# A nanobody against ribosomal protein uS10

The target was small ribosomal subunit protein uS10 from Wolbachia pipientis subsp. Culex pipiens.

Target sequence: MKQDIYIRIKAFDCSLLEKCIREFIDQLKQFNADLSGPIALPRKDSKFTVNRSPHVDKKSREQFEMRISKRLIIVHNPTSTMMKMLADLSFSAGVEVDLKVKEVNI

Starting nanobody, numbered sequentially: QWQLVESGGGLVQAGGSLRLSCTASGFTVSAKVMGWYRQTAGNEREWVAFISRRGGIVYADSVKGRFTISRDNAKNTVYLQMNSLKPEDTAVYYCAAQRGFFRKEKHWGQGTPVTVSS

The predicted pose of the binder on its target:
Amino acid sequence: MKQDIYIRIKAFDCSLLEKCIREFIDQLKQFNADLSGPIALPRKDSKFTVNRSPHVDKKSREQFEMRISKRLIIVHNPTSTMMKMLADLSFSAGVEVDLKVKEVNI
Amino acid sequence: QWQLVESGGGLVQAGGSLRLSCTASGFTVSAKVMGWYRQTAGNEREWVAFISRRGGIVYADSVKGRFTISRDNAKNTVYLQMNSLKPEDTAVYYCAAQRGFFRKEKHWGQGTPVTVSS
Repeated sequence: MKQDIYIRIKAFDCSLLEKCIREFIDQLKQFNADLSGPIALPRKDSKFTVNRSPHVDKKSREQFEMRISKRLIIVHNPTSTMMKMLADLSFSAGVEVDLKVKEVNI
Repeated sequence: QWQLVESGGGLVQAGGSLRLSCTASGFTVSAKVMGWYRQTAGNEREWVAFISRRGGIVYADSVKGRFTISRDNAKNTVYLQMNSLKPEDTAVYYCAAQRGFFRKEKHWGQGTPVTVSS
């Protein structure tokens, strides 16, 4: 039974994300991890409108945009030691990570 | 400024034991991933053991079952108890502090040499 770990990493600051990803990959290789990626995922752009005035004024509306850059890294068939290290995974403030374990059936 | 001072190295016969100490100043050892590396002449430093901020412990396969890492927060000190030493364990041992297992920046001590004779 083989397992892969899907690691999704996201940030609003693309430069910060790329720096964190590069550092993370370099360290994974130092521990001899078998990995794929980084794979760029579709960027999520969110827009929303806020009424700023307590007076009802059609021209007082503002529109904001939030852009989230995403990357995927897959660690193939990690050792138990690698699993313990990944369980303690954290990044700089402003970078968010999500891990999913996926079984690979032969 | 973060400083790490290793001690406890020396000459020991195969099968013997040594306890390495690493005392930190400028930071609290429980706030970092603390670890031990070793280096033989002409080679890169290789990791040996880590203890995470939450107390999780990992060992390299070559030392598993023989070495024990521990932490004494009151003394701000990390230990490496090395039992059943082999000539292959001969190296300079370095204490390191880092913000996480997969963070590149590491703060190193000066190193303490360990020689295991047959």

All structures and binding effects here were model predictions, and experiments might show something different.

## CDR2 and the target helix around K84

The first trial was V58->R, in the binder's CDR2. According to the prediction, this variant bound the target far worse than the starting design, which remained the current lead. The valine had rested against T81, K84 and M85 on a target helix, whereas the arginine variant could not be placed reliably. A long, charged side chain probably suited this snug spot poorly, especially beside the target's positive K84.

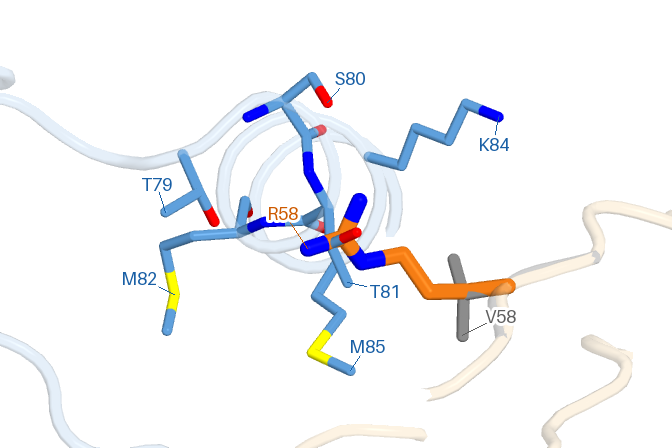
V58->R laid onto the earlier pose, with the old side chain gray, the new one orange, and target residues including T81, K84 and M85 blue. These views use one predicted model apiece and draw its polar contacts as dashes; the text goes by what most predictions agree on, which may be fewer bonds.

After G56->I, two positions away, the binder was predicted to hold the target more tightly than the current lead did. Glycine had made no lasting contact, while isoleucine lay against the target's K84 and D88. Even charged residues have carbon stretches that a hydrophobic neighbor can cover, and this gain apparently outweighed the loss of a contact between binder W47 and target M85. The edit was carried forward.

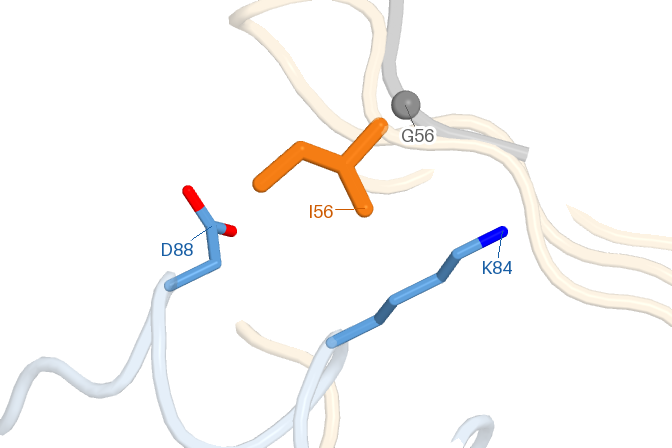
G56->I with target residues K84 and D88.

## CDR3 between the target helices

Next came F102->Y, in CDR3. Our model suggested that it greatly hindered recognition of the target, and the current lead stood. The phenylalanine had nestled among target residues F24, Q27, L28 and F31 on one side and M82, M85, L86 and L89 on the other. Tyrosine added only a hydroxyl, yet no convincing bound arrangement emerged. Such greasy surroundings presumably offered little to repay the burial of a polar group.

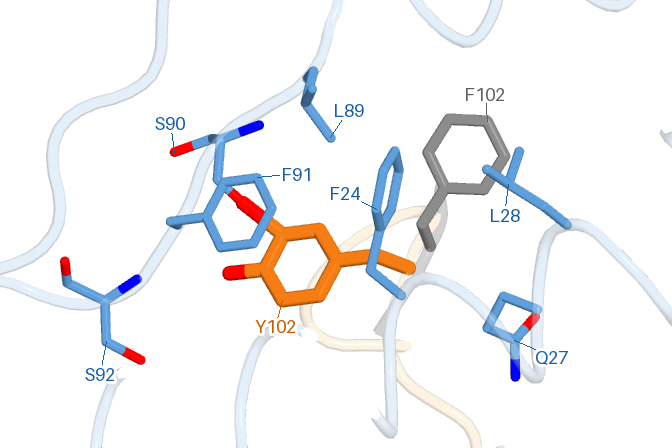
F102->Y with target residues including F24, Q27, L28 and L89.

## Around the target's D88, Q27 and E23

With S52->T, in CDR2, the binder's predicted grip loosened sharply, so serine stayed. It had only grazed the target's D88, and threonine pressed more fully against that residue. Elsewhere, binder W47 regained target M85 and binder K104 formed a salt bridge with target D26, but binder V58 lost M85. The extra methyl may have shifted the loop, although these contacts did not explain so large a drop.

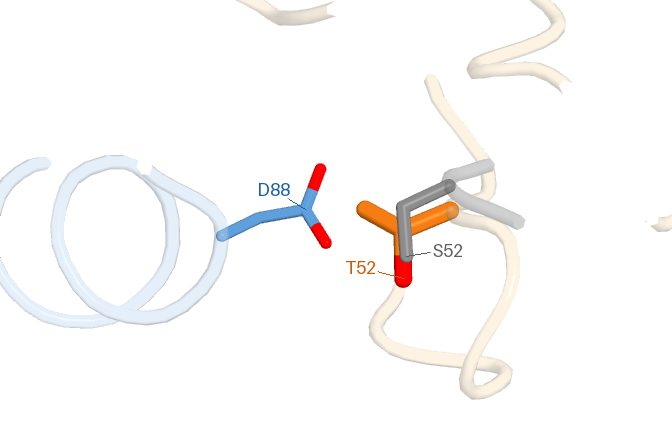
S52->T with target residue D88.

The following trial was K106->S, in CDR3. According to the prediction, this variant bound worse than the current lead, and it was set aside. Lysine had hydrogen-bonded to the target's Q27, while serine, probably too short to reach, found no regular partner. Binder W47 again recovered its contact with target M85, evidently without making up the difference.

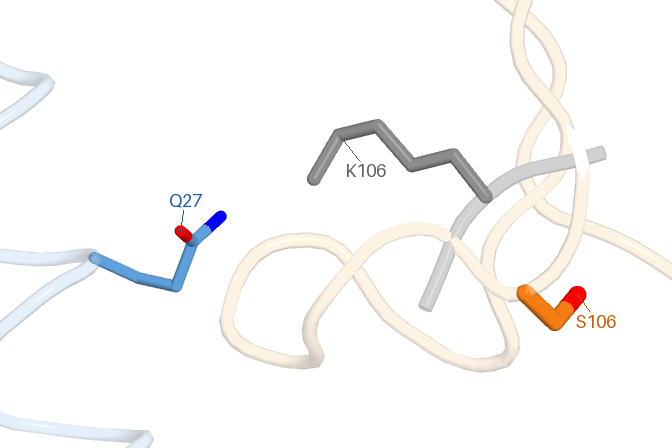
K106->S with target residue Q27.

After K104->A + K106->D, the binder was expected to hold on far more loosely than the current lead, and neither edit was kept. Alanine preserved both the packing against target E23 and the backbone hydrogen bond to it, but aspartate lost the bond to target Q27. New contacts from binder S52 to target D88 and from binder R103 to target E23 did not compensate. Making the loop more negative near the target's acidic E23 and D26 may have added to the cost, but the two edits' shares could not be separated.

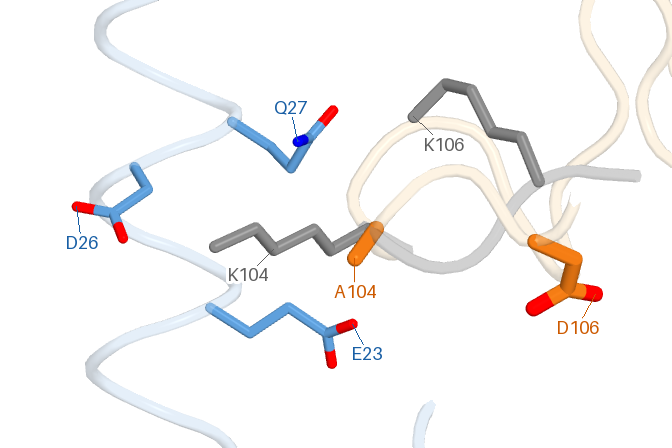
K104->A + K106->D with target residues E23, D26 and Q27.

## The surface around the target's M85 and its flanks

For F102->S, our model suggested severely hindered recognition of the target, and the edit was dropped. The phenylalanine's contacts had spanned both target helices, and with serine the binder had no dependable placement. A small polar group presumably left that hydrophobic space unfilled. Together with the tyrosine result, this pointed to a need for both bulk and nonpolar character.

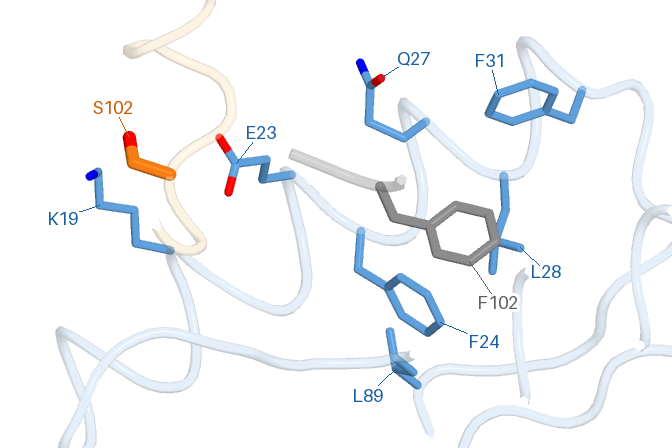
F102->S laid onto the earlier pose, with target residues including F24, L28, F31 and L89.

The computed grip of the V58->M variant loosened greatly relative to the current lead, so valine was retained. Its contacts with target T81, K84 and M85 gave way to an uncertain binding arrangement, as they had with arginine. Since methionine is uncharged, charge alone could not account for both results. A preference for a short, compact side chain could.

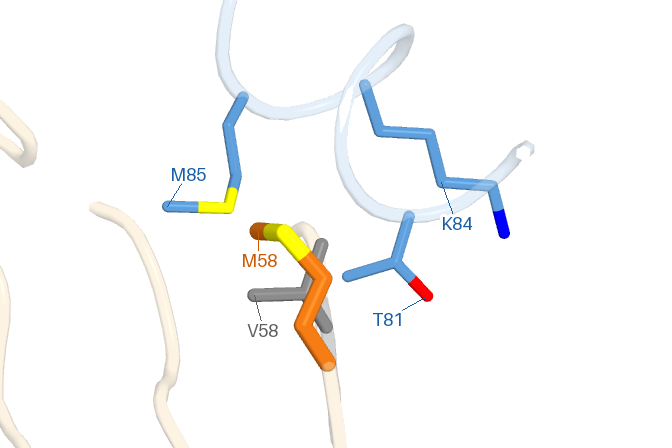
V58->M with target residues T81, K84 and M85.

Then came I57->P + K104->V, in CDR2 and CDR3. According to the prediction, this variant bound far worse than the current lead, and it went no further. Binder I57 had brushed target K84, and binder K104 had lain against target E23, bonding to it through the backbone. The variant yielded no trustworthy complex. Proline might have distorted CDR2, or branched valine might have disturbed CDR3, but the trial could not distinguish these possibilities.

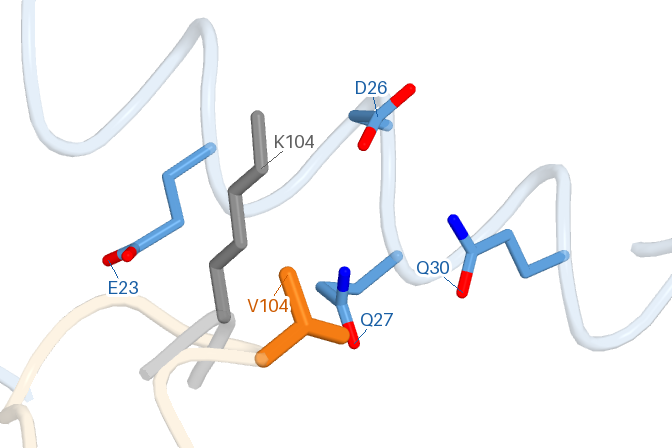
K104->V laid onto the earlier pose, with target residues E23, D26, Q27 and Q30.

## CDR2 beside the target's D88 and K84

After R54->N, the binder was predicted to hold on about as tightly as the current lead, which stayed in place. The arginine's salt bridge with target D88 dwindled to a glancing contact, and binder K104 lost its backbone hydrogen bond to target E23. The contacts did not explain why this cost so little, though salt bridges open to water often contribute little net energy.

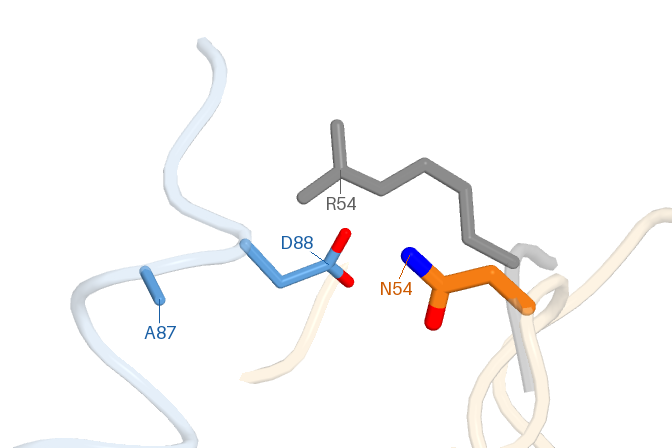
R54->N with target residues A87 and D88.

Our model suggested that I57->E did not appreciably affect recognition, and the current lead was again unchanged. Isoleucine and glutamate both merely skimmed the target's K84, and no salt bridge appeared despite the opposite charges. This side chain seemed to matter little, although its neighbors, binder I56 and V58, both sat against the helix.

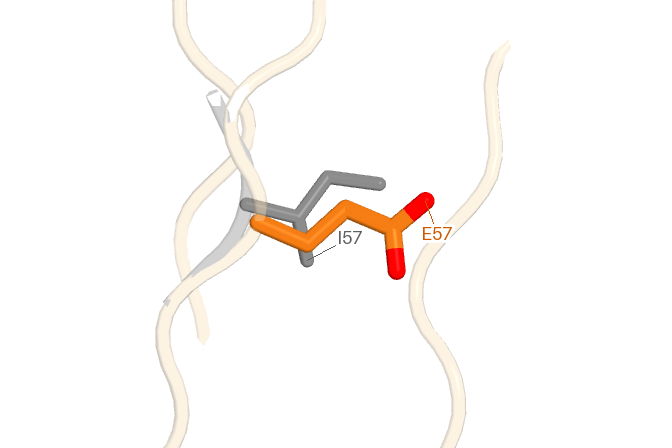
I57->E, with no target residue near enough to be drawn.

## The binder's loops and the target's E23 and Q27

With R53->S + K104->S, the modelled grip tightened, and this variant became the current lead. Binder R53 had formed a salt bridge with target D88 in the starting design, but by now it had no persistent contact, and neither did its replacement. Serine at 104 kept the packing and backbone bond to target E23 and added another hydrogen bond to it, while binder R103 lost one to target S92. A short hydroxyl side chain suits a nearby carboxylate, making the new bond a plausible explanation, but neither edit was tested alone.

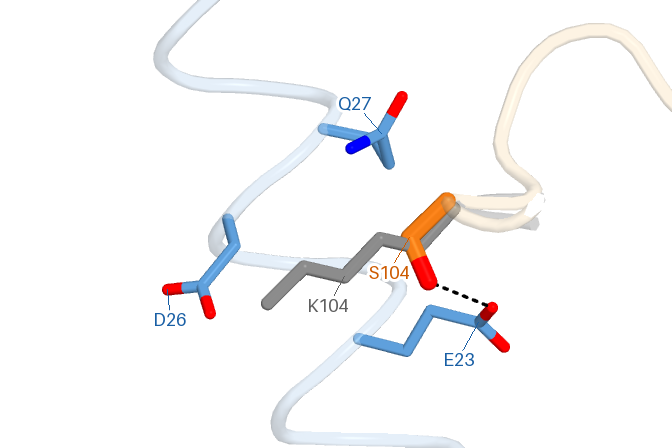
K104->S with target residues E23, D26 and Q27.

According to the prediction, the K106->A variant bound far worse than this new lead, so lysine stayed. Alanine's methyl could not supply the hydrogen bond to target Q27, and the binder's position became uncertain. Every variant lacking this lysine had fallen behind, suggesting that its reach, its hydrogen bonding and perhaps its charge were useful.

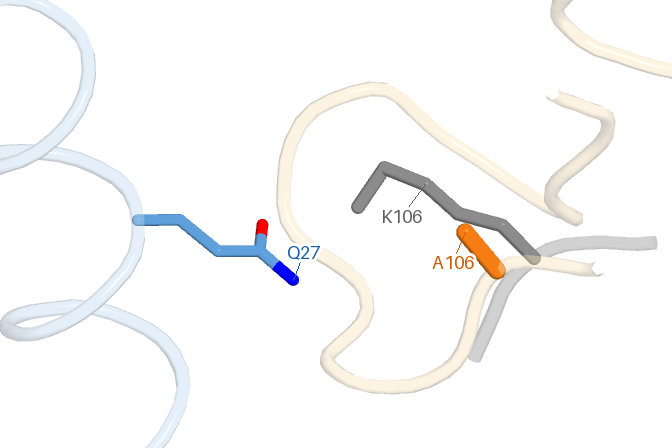
K106->A with target residue Q27.

## CDR1

After K32->Y, the binder was predicted to hold the target more tightly than the current lead did, and the edit was carried forward. Neither lysine nor tyrosine touched the target consistently, so the contacts offered no explanation. The aromatic ring may have supported the neighboring loops, or removing a positive charge may have helped, but both ideas were conjecture.

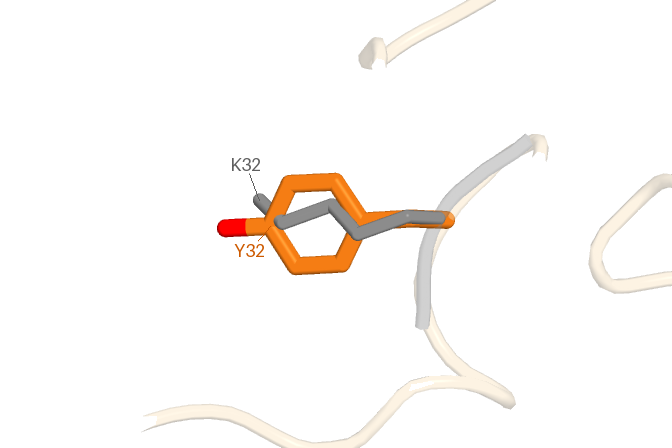
K32->Y, with no target residue near enough to be drawn.

## The target's acidic E23 and D88

Back in CDR3, our model suggested that S104->D hindered recognition relative to the current lead, and serine was kept. The backbone bond and packing against target E23 survived, but the serine's additional hydrogen bond disappeared, and two negative charges now sat close together. Repulsion in place of a favorable bond was the likely cost.

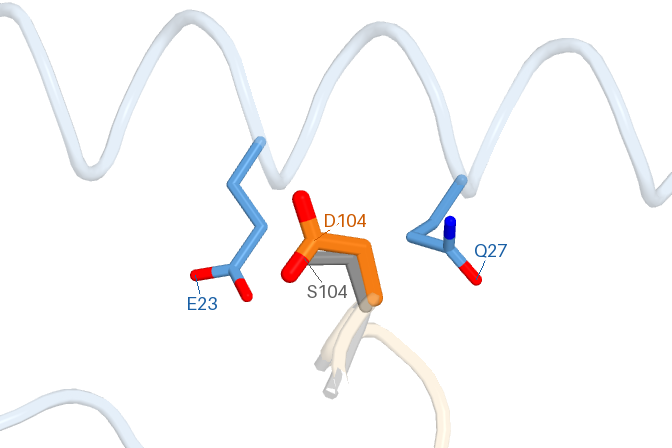
S104->D with target residues E23 and Q27.

The predicted grip of the S52->D variant loosened drastically, and this edit was also discarded. In the current lead, binder S52 had come to form a hydrogen bond with target D88. With aspartate there, no reliable complex was found, plausibly because one carboxylate would have faced another. Neutral threonine had also fared badly, so limited room may have mattered as well as charge.

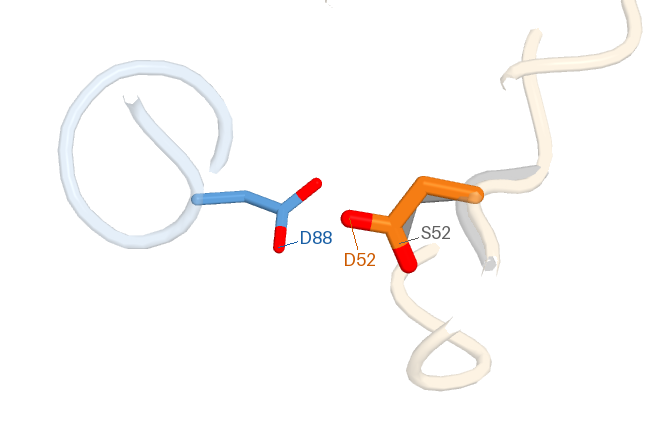
S52->D laid onto the earlier pose, with target residue D88.

## CDR2 at the target's T81, and CDR3

According to the prediction, the V58->L + R99->N variant bound far worse than the current lead, and it was not adopted. Leucine met the same target residues as valine, T81, K84 and M85, while binder position 99 had no stable contact before or after. The contacts therefore left the drop unexplained. A poorer fit for leucine would agree with the other larger residues tried at 58, but an indirect effect of R99->N on CDR3 remained possible.

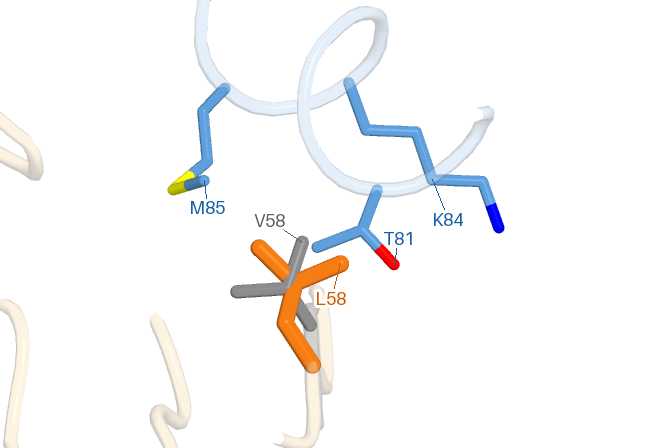
V58->L with target residues T81, K84 and M85.

## The interface as a whole

The best design overall carried K32->Y + R53->S + G56->I + K104->S. It was predicted to bind far better than the start, with moderate confidence in the modelled interface.

Final sequence: QWQLVESGGGLVQAGGSLRLSCTASGFTVSAYVMGWYRQTAGNEREWVAFISSRGIIVYADSVKGRFTISRDNAKNTVYLQMNSLKPEDTAVYYCAAQRGFFRSEKHWGQGTPVTVSS

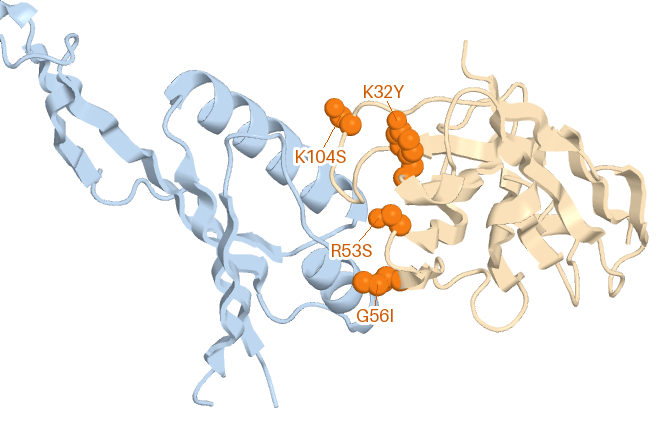
The final complex, with the target pale blue, the binder pale orange, and side chains that differ from the start as orange spheres.

So what did this target want from a binder? The predictions favored a hydrophobic center with closely fitted side chains. Binder F102 lay between the two target helices, and neither tyrosine nor serine could replace it. Binder W47, F50 and F101 added packing nearby, although they were never varied. Along the target's helix from T81 to D88, the preference was for compact valine at binder position 58 and isoleucine over glycine at 56.

Around that center, the predictions favored hydrogen-bond donors of suitable length: binder S52 for target D88, binder K106 for target Q27, and binder S104, which arrived together with S53, for target E23. Binder R103, also never varied, supplied a salt bridge to E23. Tyrosine was preferred to lysine at binder position 32 for reasons the contacts did not reveal, while asparagine at 54 and glutamate at 57 made little difference.

Finally, the predictions argued against adding polarity at binder position 102, lengthening the side chain at 58, enlarging it at 52, shortening it at 106, or placing an acidic residue directly against the target's E23 or D88.